# Substitutions in a minibinder against an archaeal glycine cleavage H protein

The target is a probable glycine cleavage system H protein from Archaea: MMIDAIEVASGKFIIKIPRGLLYSQHDTWVREASPAVIGITDYFQLLLGDILYVNLPEEGCEINTAEEIGELESVKAVMGIYSPISGRVVEVNSRIKDEPELLNQNPYGEGWLLKVEPRNFEADTANLMNAEEYAKLVEFKIREEQKRIEKQKSIKK

The starting binder has 64 residues: MIKLKATRDQQYAVLSALFVRERNLKNIIAASGGQDQTAKKGLKETQEAIERVKDGALEQVENE

The predicted pose of the binder on its target:
Amino acid sequence: MMIDAIEVASGKFIIKIPRGLLYSQHDTWVREASPAVIGITDYFQLLLGDILYVNLPEEGCEINTAEEIGELESVKAVMGIYSPISGRVVEVNSRIKDEPELLNQNPYGEGWLLKVEPRNFEADTANLMNAEEYAKLVEFKIREEQKRIEKQKSIKK
Amino acid sequence: MIKLKATRDQQYAVLSALFVRERNLKNIIAASGGQDQTAKKGLKETQEAIERVKDGALEQVENE
């Protein structure tokens, strides 16, 4: 029986990575649909903590994978959003600006960011990871983040 | 071990590219019925590279 999501442990937290999505190294996902739907991963929201502010492009804008298209802000950090695909924004999630906590609570559902009409979906997604591959990257990121935290503690002045 | 310096994003880019390459080579091998020896060699090399990156072949740097 196929599992809906892969789970990766990070201390006391469980990170969910649904199968059937494609994932970027920048912790964004895309669901193949017409139009395509993009958002941030469960890992992204865990890194950021409670999200307070969302800055997204407007409907009608052209976006590219090589560029930062928006930002998310928490008390801990401001993190840039990089789309997994290039195309034209056809819908922006109207709820997120008033309810940014949806990104923390349901990043794969109600916390979606944009609906995009892709310029070349096949070309852009050829280099994206499936859930199993992204899970391996997340495990690596968790280990590297722990190393950085310990190194910063030993160097701090 | 000789380690190469890489930013956080460069490390993630390298690993993600290796994972995608591994998948593509597995697909090529399957499509050939296991007969593509060049793809099999590439797959082994790719898997070894993944393990070396996981074992610290790329050293992450923070600020310049």

The site is a helical face of the target running from Glu133 to Lys151, bordered by residues 126–130 and the Gln25 loop. Target Met129, Leu137 and Phe140 form a hydrophobic strip among charged side chains. The binder lays its first helix along this strip, while its second helix reaches target Arg143.

All structures and binding outcomes here are computational predictions, and none comes from an assay. Each mutant is made from the template, the best design so far, and compared with it.

## p.Ala13Ser, p.Ser16Thr and p.Lys54Met

Binder Ala13 grazes target Gln25, Ser16 rests on Met129, and Lys54 makes a backbone hydrogen bond with Arg143. Predicted affinity is higher, and this mutant becomes the template.

Ser13 hydrogen-bonds to target Gln25, Thr16 stays on Met129, and Met54 adds packing against Phe140. Both new contacts plausibly help, but their contributions cannot be separated.

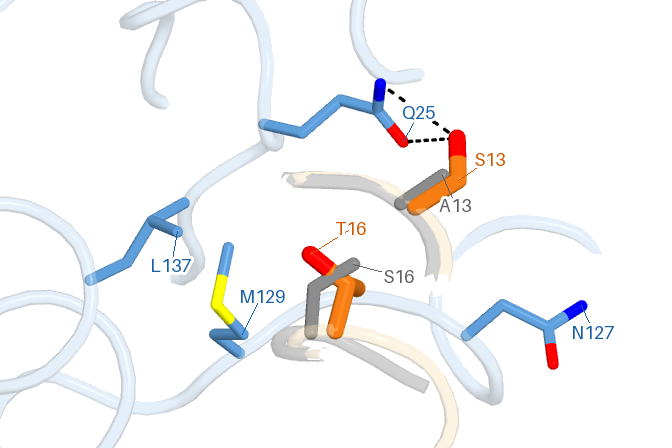
Binder p.Ser16Thr and p.Ala13Ser near target Gln25 and Met129, with old side chains gray, new ones orange and target residues blue. Dashes in these pictures mark polar contacts in a single prediction; the text counts only contacts that most of the models share.

## p.Val53Gln

Val53, on the binder's second helix, only brushes target Phe140. Predicted affinity is essentially unchanged, so the template stays. Glutamine makes the same marginal contact, which suggests a peripheral position.

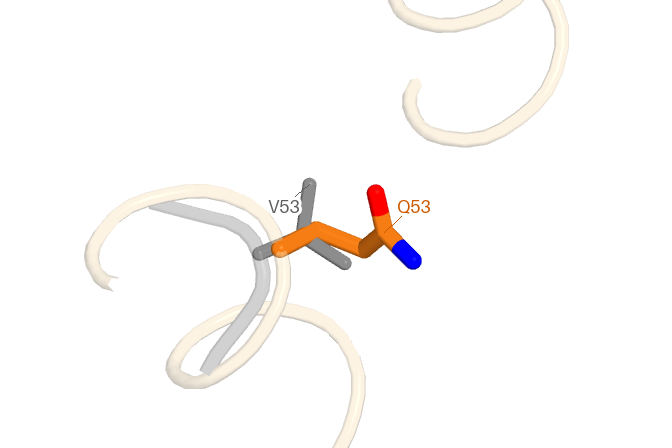
Binder p.Val53Gln, with no target residue close enough to draw.

## p.Gly56Ala

Binder Gly56, also on the second helix, has no steady target contact. The substitution is computed to be favorable and is carried forward.

Ala56 makes no steady contact either, but alanine favors a helix more than glycine does and may steady the fold. Elsewhere, binder Tyr12 gains a hydrogen bond to target Glu144, Phe19 reaches Met129 and Glu22 pairs with Lys136, although Ser13 loses its bond to Gln25.

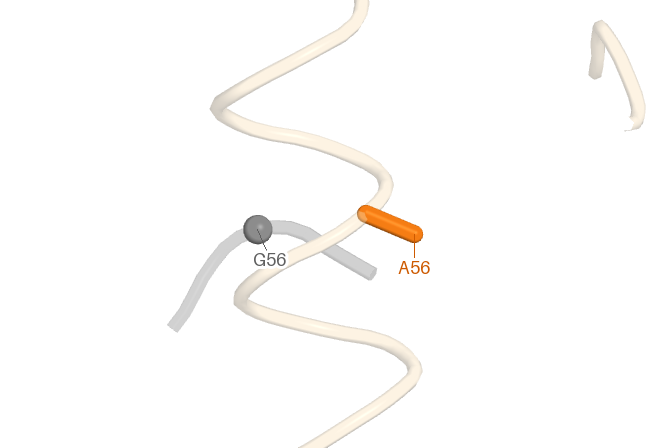
Binder p.Gly56Ala, with no target residue within drawing range.

## p.Arg23Val, p.Leu58Met and p.Glu62Leu

Binder Arg23 forms a salt bridge with target Glu133 and hydrogen-bonds to the Leu128 backbone. Leu58 lies against target Phe140, Arg143, Glu144 and Lys147, and Glu62 pairs with Lys147. By the model, this mutant is less likely to bind.

Val23 and Leu62 still touch the target but cannot form salt bridges, and Met58 misses Lys147. The lost polar bonds are a likely cost.

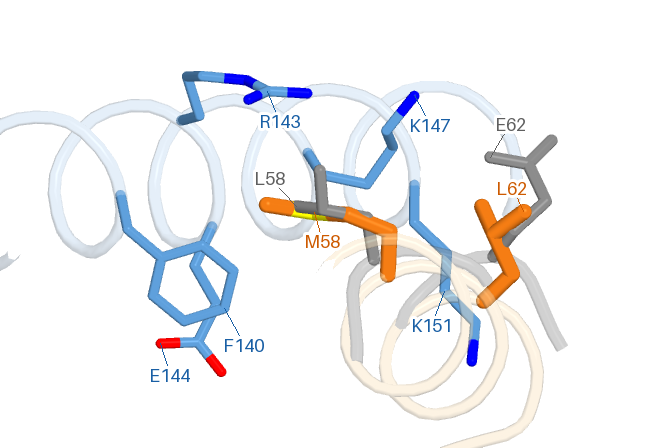
Binder p.Leu58Met and p.Glu62Leu beside target Phe140, Arg143, Glu144 and Lys147.

## p.Leu15Lys, p.Phe19Met, p.Met54Gln and p.Leu58Ala

Binder Leu15, Met54 and Leu58 all touch target Phe140, while Phe19 covers Met129, Glu133, Lys136 and Leu137. Predicted affinity is far lower.

The binder can no longer be placed reliably, so there are no new contacts to read. Removing so much hydrophobic surface probably undermines the center of the interface.

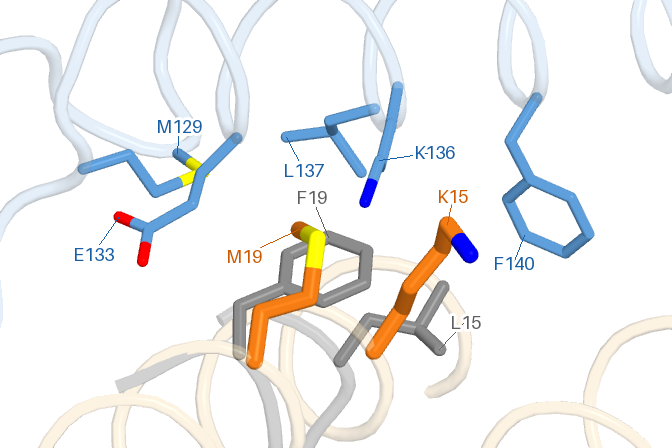
Binder p.Phe19Met and p.Leu15Lys with target Met129, Leu137 and Phe140.

## p.Phe19Leu, p.Arg23Lys and p.Met54Leu

Binder Phe19 and Arg23 both meet target Glu133, and Met54 sits on Phe140. The combination is computed to be strongly unfavorable.

Both leucines keep the old partners. Lys23 still bonds to the target backbone but lacks the Glu133 salt bridge, and binder Tyr12 leaves target Gln25 and Leu137. These changes only partly explain so large a drop.

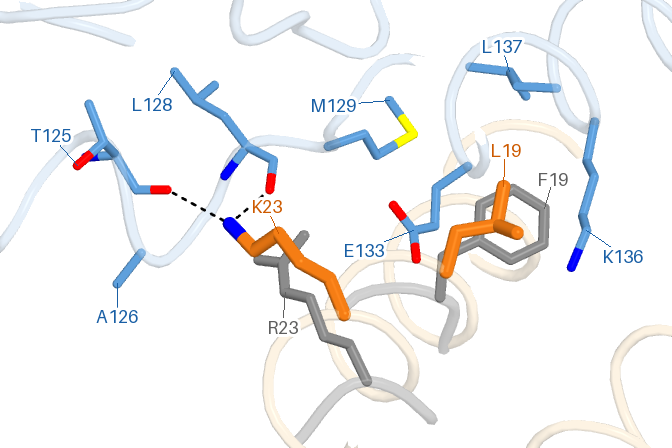
Binder p.Arg23Lys and p.Phe19Leu near target Leu128, Met129, Glu133 and Leu137.

## p.Phe19Gln, p.Val20Ile, p.Leu58Phe and p.Glu64Ser

Binder Phe19 and Leu58 lie on the hydrophobic strip, Val20 touches target Asn127, and Glu64 makes a backbone hydrogen bond with Lys151. The model finds this mutant much less likely to bind.

Ile20 keeps its contact, but Gln19 leaves target Met129 and Leu137, Phe58 retains only Phe140, and Ser64 disengages. Thinner packing from both helices is the likely cause.

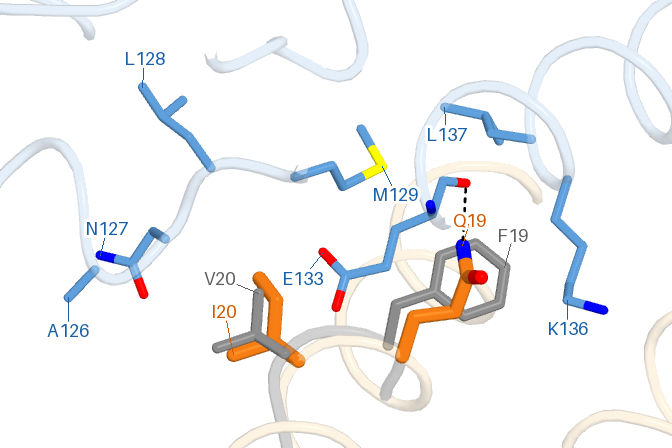
Binder p.Phe19Gln and p.Val20Ile beside target Asn127, Met129, Glu133 and Leu137.

## p.Arg8Ile, p.Arg23Phe, p.Leu58Asp and p.Glu62Tyr

Binder Arg8 lies against target Glu144 and the like-charged Arg148. Leu58 spans target Phe140 to Lys147, while Arg23 and Glu62 make their salt bridges. Predicted affinity falls sharply.

Both bridges disappear, and Ile8 hardly reaches the target. Asp58 pairs with target Arg143, but it leaves Phe140 and puts a negative charge beside Glu144, probably a poor exchange.

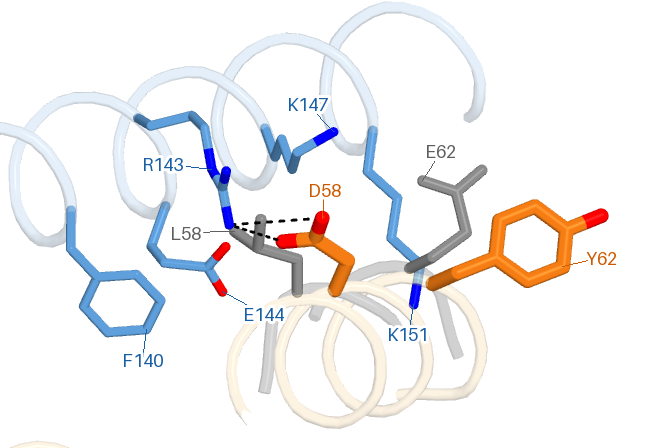
Binder p.Leu58Asp and p.Glu62Tyr near target Phe140, Arg143, Glu144 and Lys147.

## p.Asp9Glu

Asp9, on the binder's first helix, makes a backbone hydrogen bond with target Gln25. The substitution is computed to be about neutral and is not kept. The longer glutamate adds a hydrogen bond to target His26, perhaps worth little where water can compete.

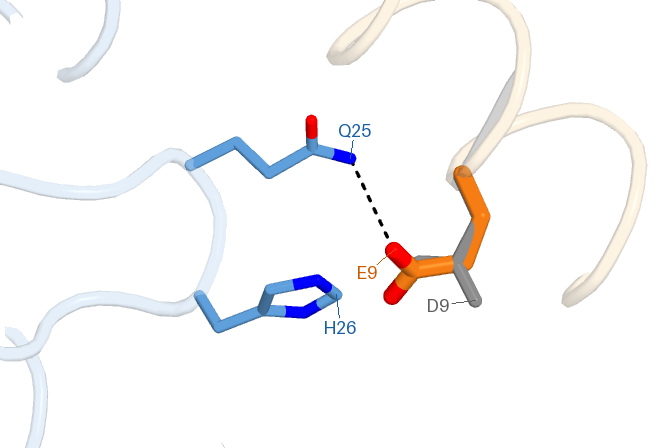
Binder p.Asp9Glu beside target Gln25 and His26.

## p.Arg8Leu, p.Gln11Met, p.Phe19Leu and p.Met54Leu

Binder Arg8 sits by target Arg148, Gln11 skims Phe140 and Glu144, and Phe19 and Met54 rest on the strip. This mutant is far less likely to bind, by the model.

Leu8 removes the like-charge pairing, Met11 remains marginal and Leu54 stays on target Phe140. Leu19, however, loses Met129 and Leu137, and binder Tyr12 loses its bond to Glu144. These losses may outweigh any electrostatic relief.

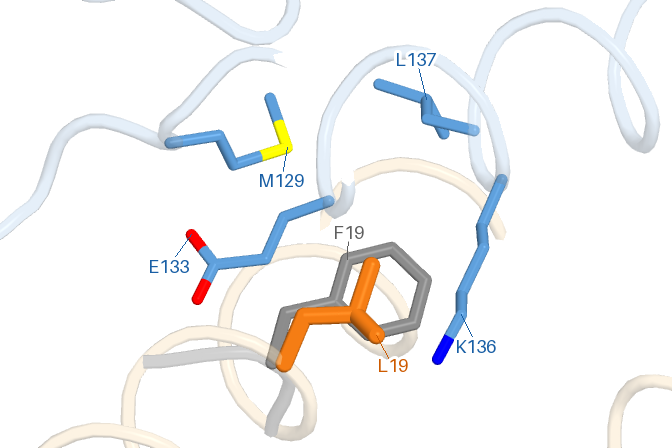
Binder p.Phe19Leu facing target Met129, Glu133, Lys136 and Leu137.

## p.Arg8Glu, p.Phe19Leu, p.Leu58Phe and p.Glu62Asp

Binder Arg8 neighbors target Arg148, Phe19 covers Met129 and Leu137, and Leu58 and Glu62 both meet Lys147. Predicted affinity is lower.

Glu8 forms no salt bridge with target Arg148, Leu19 again misses the strip, and neither Phe58 nor Asp62 holds a steady contact. Shape and reach seem to matter even when the chemical class is conserved.

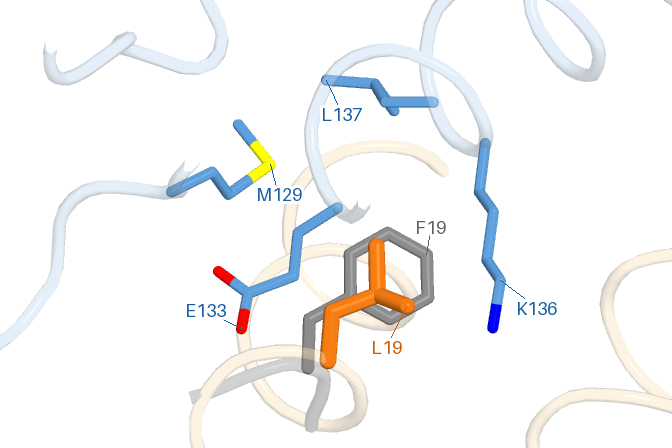
Binder p.Phe19Leu among target Met129, Glu133, Lys136 and Leu137.

## p.Ile2Glu, p.Ala6Leu, p.Asp9Glu and p.Val61Ile

Binder loop residues Ile2 and Ala6 have no steady target contact. Asp9 bonds to target Gln25, and Val61 touches Lys147 and Arg148. By the model, this mutant is more likely to bind, and all four substitutions enter the template.

The loop positions stay free, and Glu9 bonds to target Gln25 and His26. Ile61 adds packing on Glu144 and a backbone hydrogen bond with Lys151. Since p.Asp9Glu alone is neutral, the larger Ile61 is a plausible contributor, though it is not tested alone.

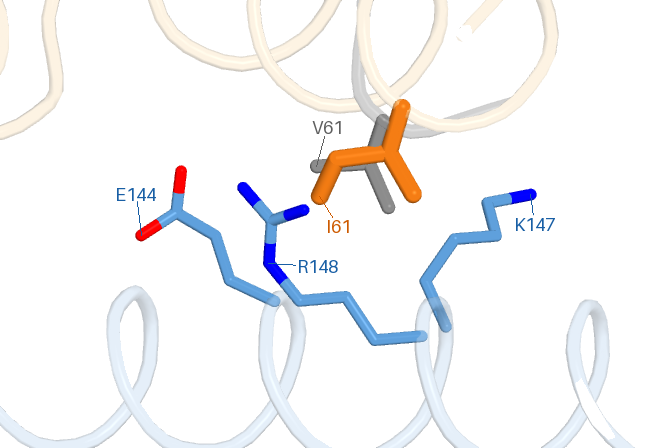
Binder p.Val61Ile against target Glu144, Lys147 and Arg148.

## p.Ser13Ala, p.Leu15Glu, p.Ala57Arg and p.Glu62Tyr

Binder Ser13 grazes target Gln25, Leu15 covers Leu137 and Phe140, Ala57 touches Phe140, and Glu62 pairs with Lys147. The set is computed to be unfavorable.

Ala13 remains marginal. Arg57 gains a salt bridge with target Glu144 but approaches Arg148, Tyr62 cannot keep the Lys147 bridge, and Glu15 presses a charge onto the hydrophobic strip. Together these probably cost more than the new bridge returns.

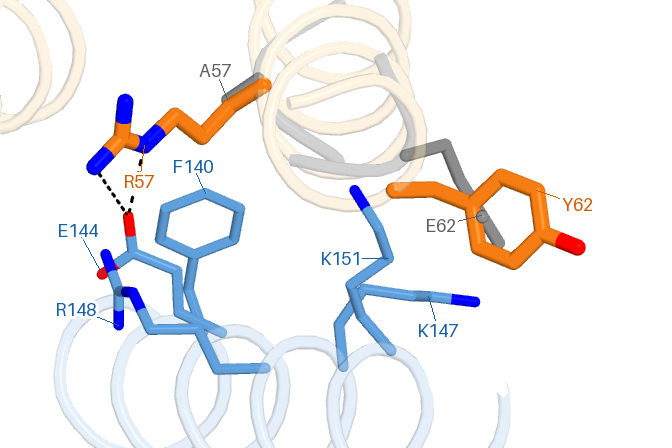
Binder p.Ala57Arg and p.Glu62Tyr near target Phe140, Glu144, Lys147 and Arg148.

## p.Phe19Ile, p.Met54Phe and p.Ala57Ser

Binder Phe19 occupies the Met129 end of the target's strip, while Met54 and Ala57 meet Phe140. Predicted affinity is much lower.

Phe54 adds contact with target Arg143, and Ser57 hydrogen-bonds to Glu144, but Ile19 touches only Glu133. The short, branched side chain apparently cannot span the surface that the ring covers.

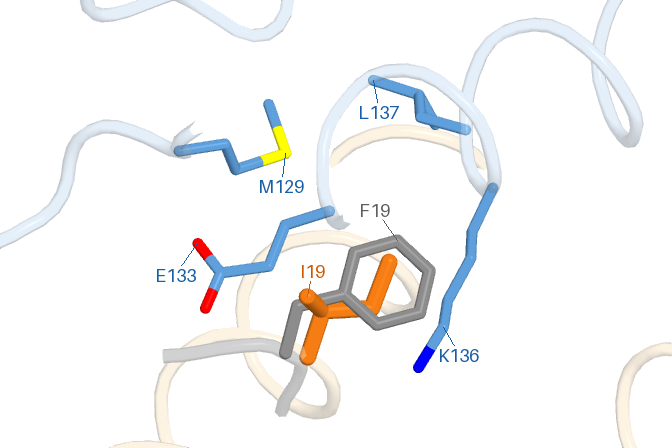
Binder p.Phe19Ile with target Met129, Glu133, Lys136 and Leu137.

## p.Arg23Pro

Binder Arg23 ties the first helix to target Glu133 and the Leu128 backbone. The model makes this mutant less likely to bind.

Pro23 still touches Glu133 but provides neither the salt bridge nor the hydrogen bond. This supports a role for arginine's charged tip, although proline may also distort the helix.

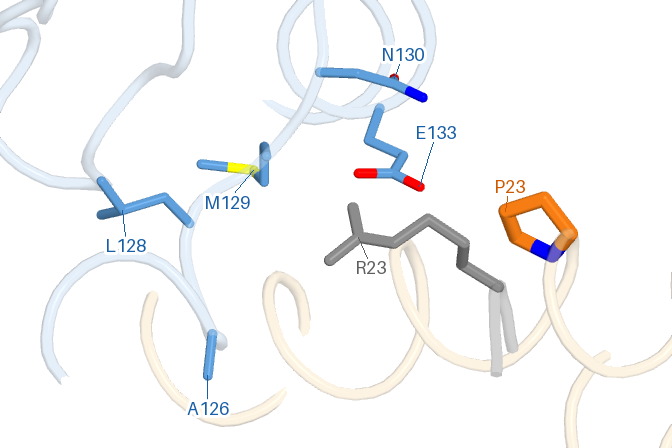
Binder p.Arg23Pro near target Leu128, Met129 and Glu133.

## p.Tyr12Met, p.Ser13Asn and p.Leu15Ile

Binder Tyr12 nestles among target Gln25, Leu137, Phe140 and Lys141 and hydrogen-bonds to Glu144. Ser13 skims Gln25, and Leu15 lies on the strip. Predicted affinity drops.

Asn13 gains a bond to target Gln25, but Met12 loses Lys141 and the Glu144 bond, and Ile15 loses Leu137. Tyrosine's combination of ring and hydroxyl probably suits this partly polar patch better.

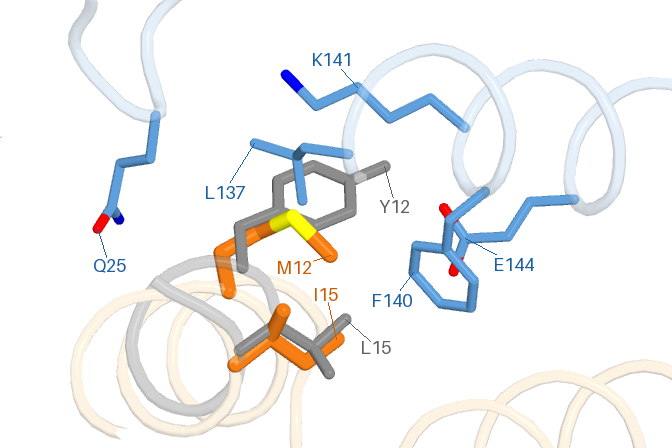
Binder p.Tyr12Met and p.Leu15Ile beside target Leu137, Phe140, Lys141 and Glu144.

## p.Arg23Leu, p.Leu58Trp and p.Glu64Ile

Binder Arg23 holds target Leu128 and Glu133, Leu58 fits between Phe140 and Lys147, and Glu64 bonds to Lys151. These substitutions are computed to be highly unfavorable.

Leu23 touches only target Asn130, Trp58 scarcely reaches Glu144, and Ile64 comes free. Tryptophan may be too bulky for leucine's place, compounding the loss of arginine's bonds.

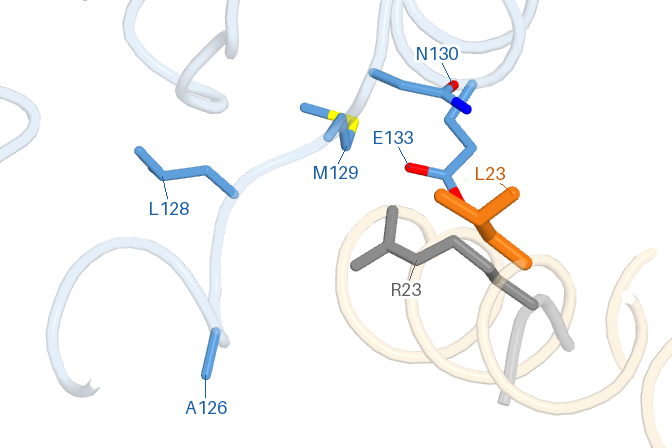
Binder p.Arg23Leu near target Leu128, Asn130 and Glu133.

## The final design and what the target wants

The best design overall is: MEKLKLTREQQYSVLTALFVRERNLKNIIAASGGQDQTAKKGLKETQEAIERVMDAALEQIENE

It carries p.Ile2Glu, p.Ala6Leu, p.Asp9Glu, p.Ala13Ser, p.Ser16Thr, p.Lys54Met, p.Gly56Ala and p.Val61Ile. Its predicted affinity is far higher than the starting binder's, and its interface is modelled with confidence.

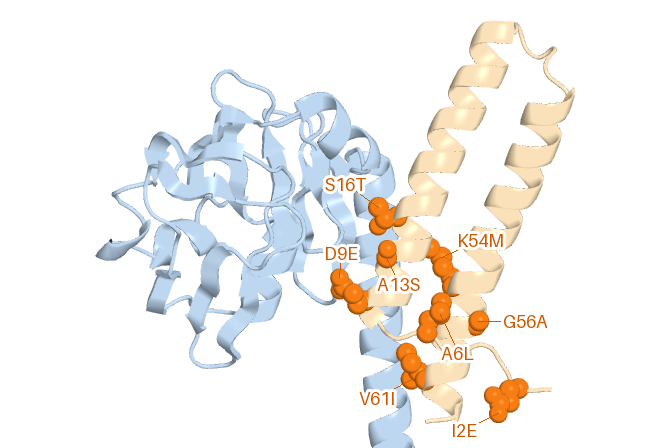
The final complex, with the target pale blue, the binder pale orange and side chains that differ from the start as orange spheres.

The predictions favor close hydrophobic coverage of target Met129, Leu137 and Phe140. The binder's first helix supplies aromatic Tyr12 and Phe19 with aliphatic Leu15. Its second supplies Met54 and a medium-sized Leu58, with Ile61 extending the packing toward target Arg148. Away from the interface, alanine is favored over glycine at binder position 56.

Around the strip, the predictions favor long, complementary charged side chains: binder Arg23 against target Glu133 and the Leu128 backbone, Glu62 against Lys147, and possibly the untested Glu22 against Lys136.

They argue against losing the ring at binder position 12 or 19, placing charge at 15 or 58, putting a bulky aromatic at 58, or replacing Arg23. Except for Arg23, these warnings rest entirely on combined substitutions, so each position's share is uncertain. An extra hydrogen bond at the rim does not by itself ensure higher predicted affinity.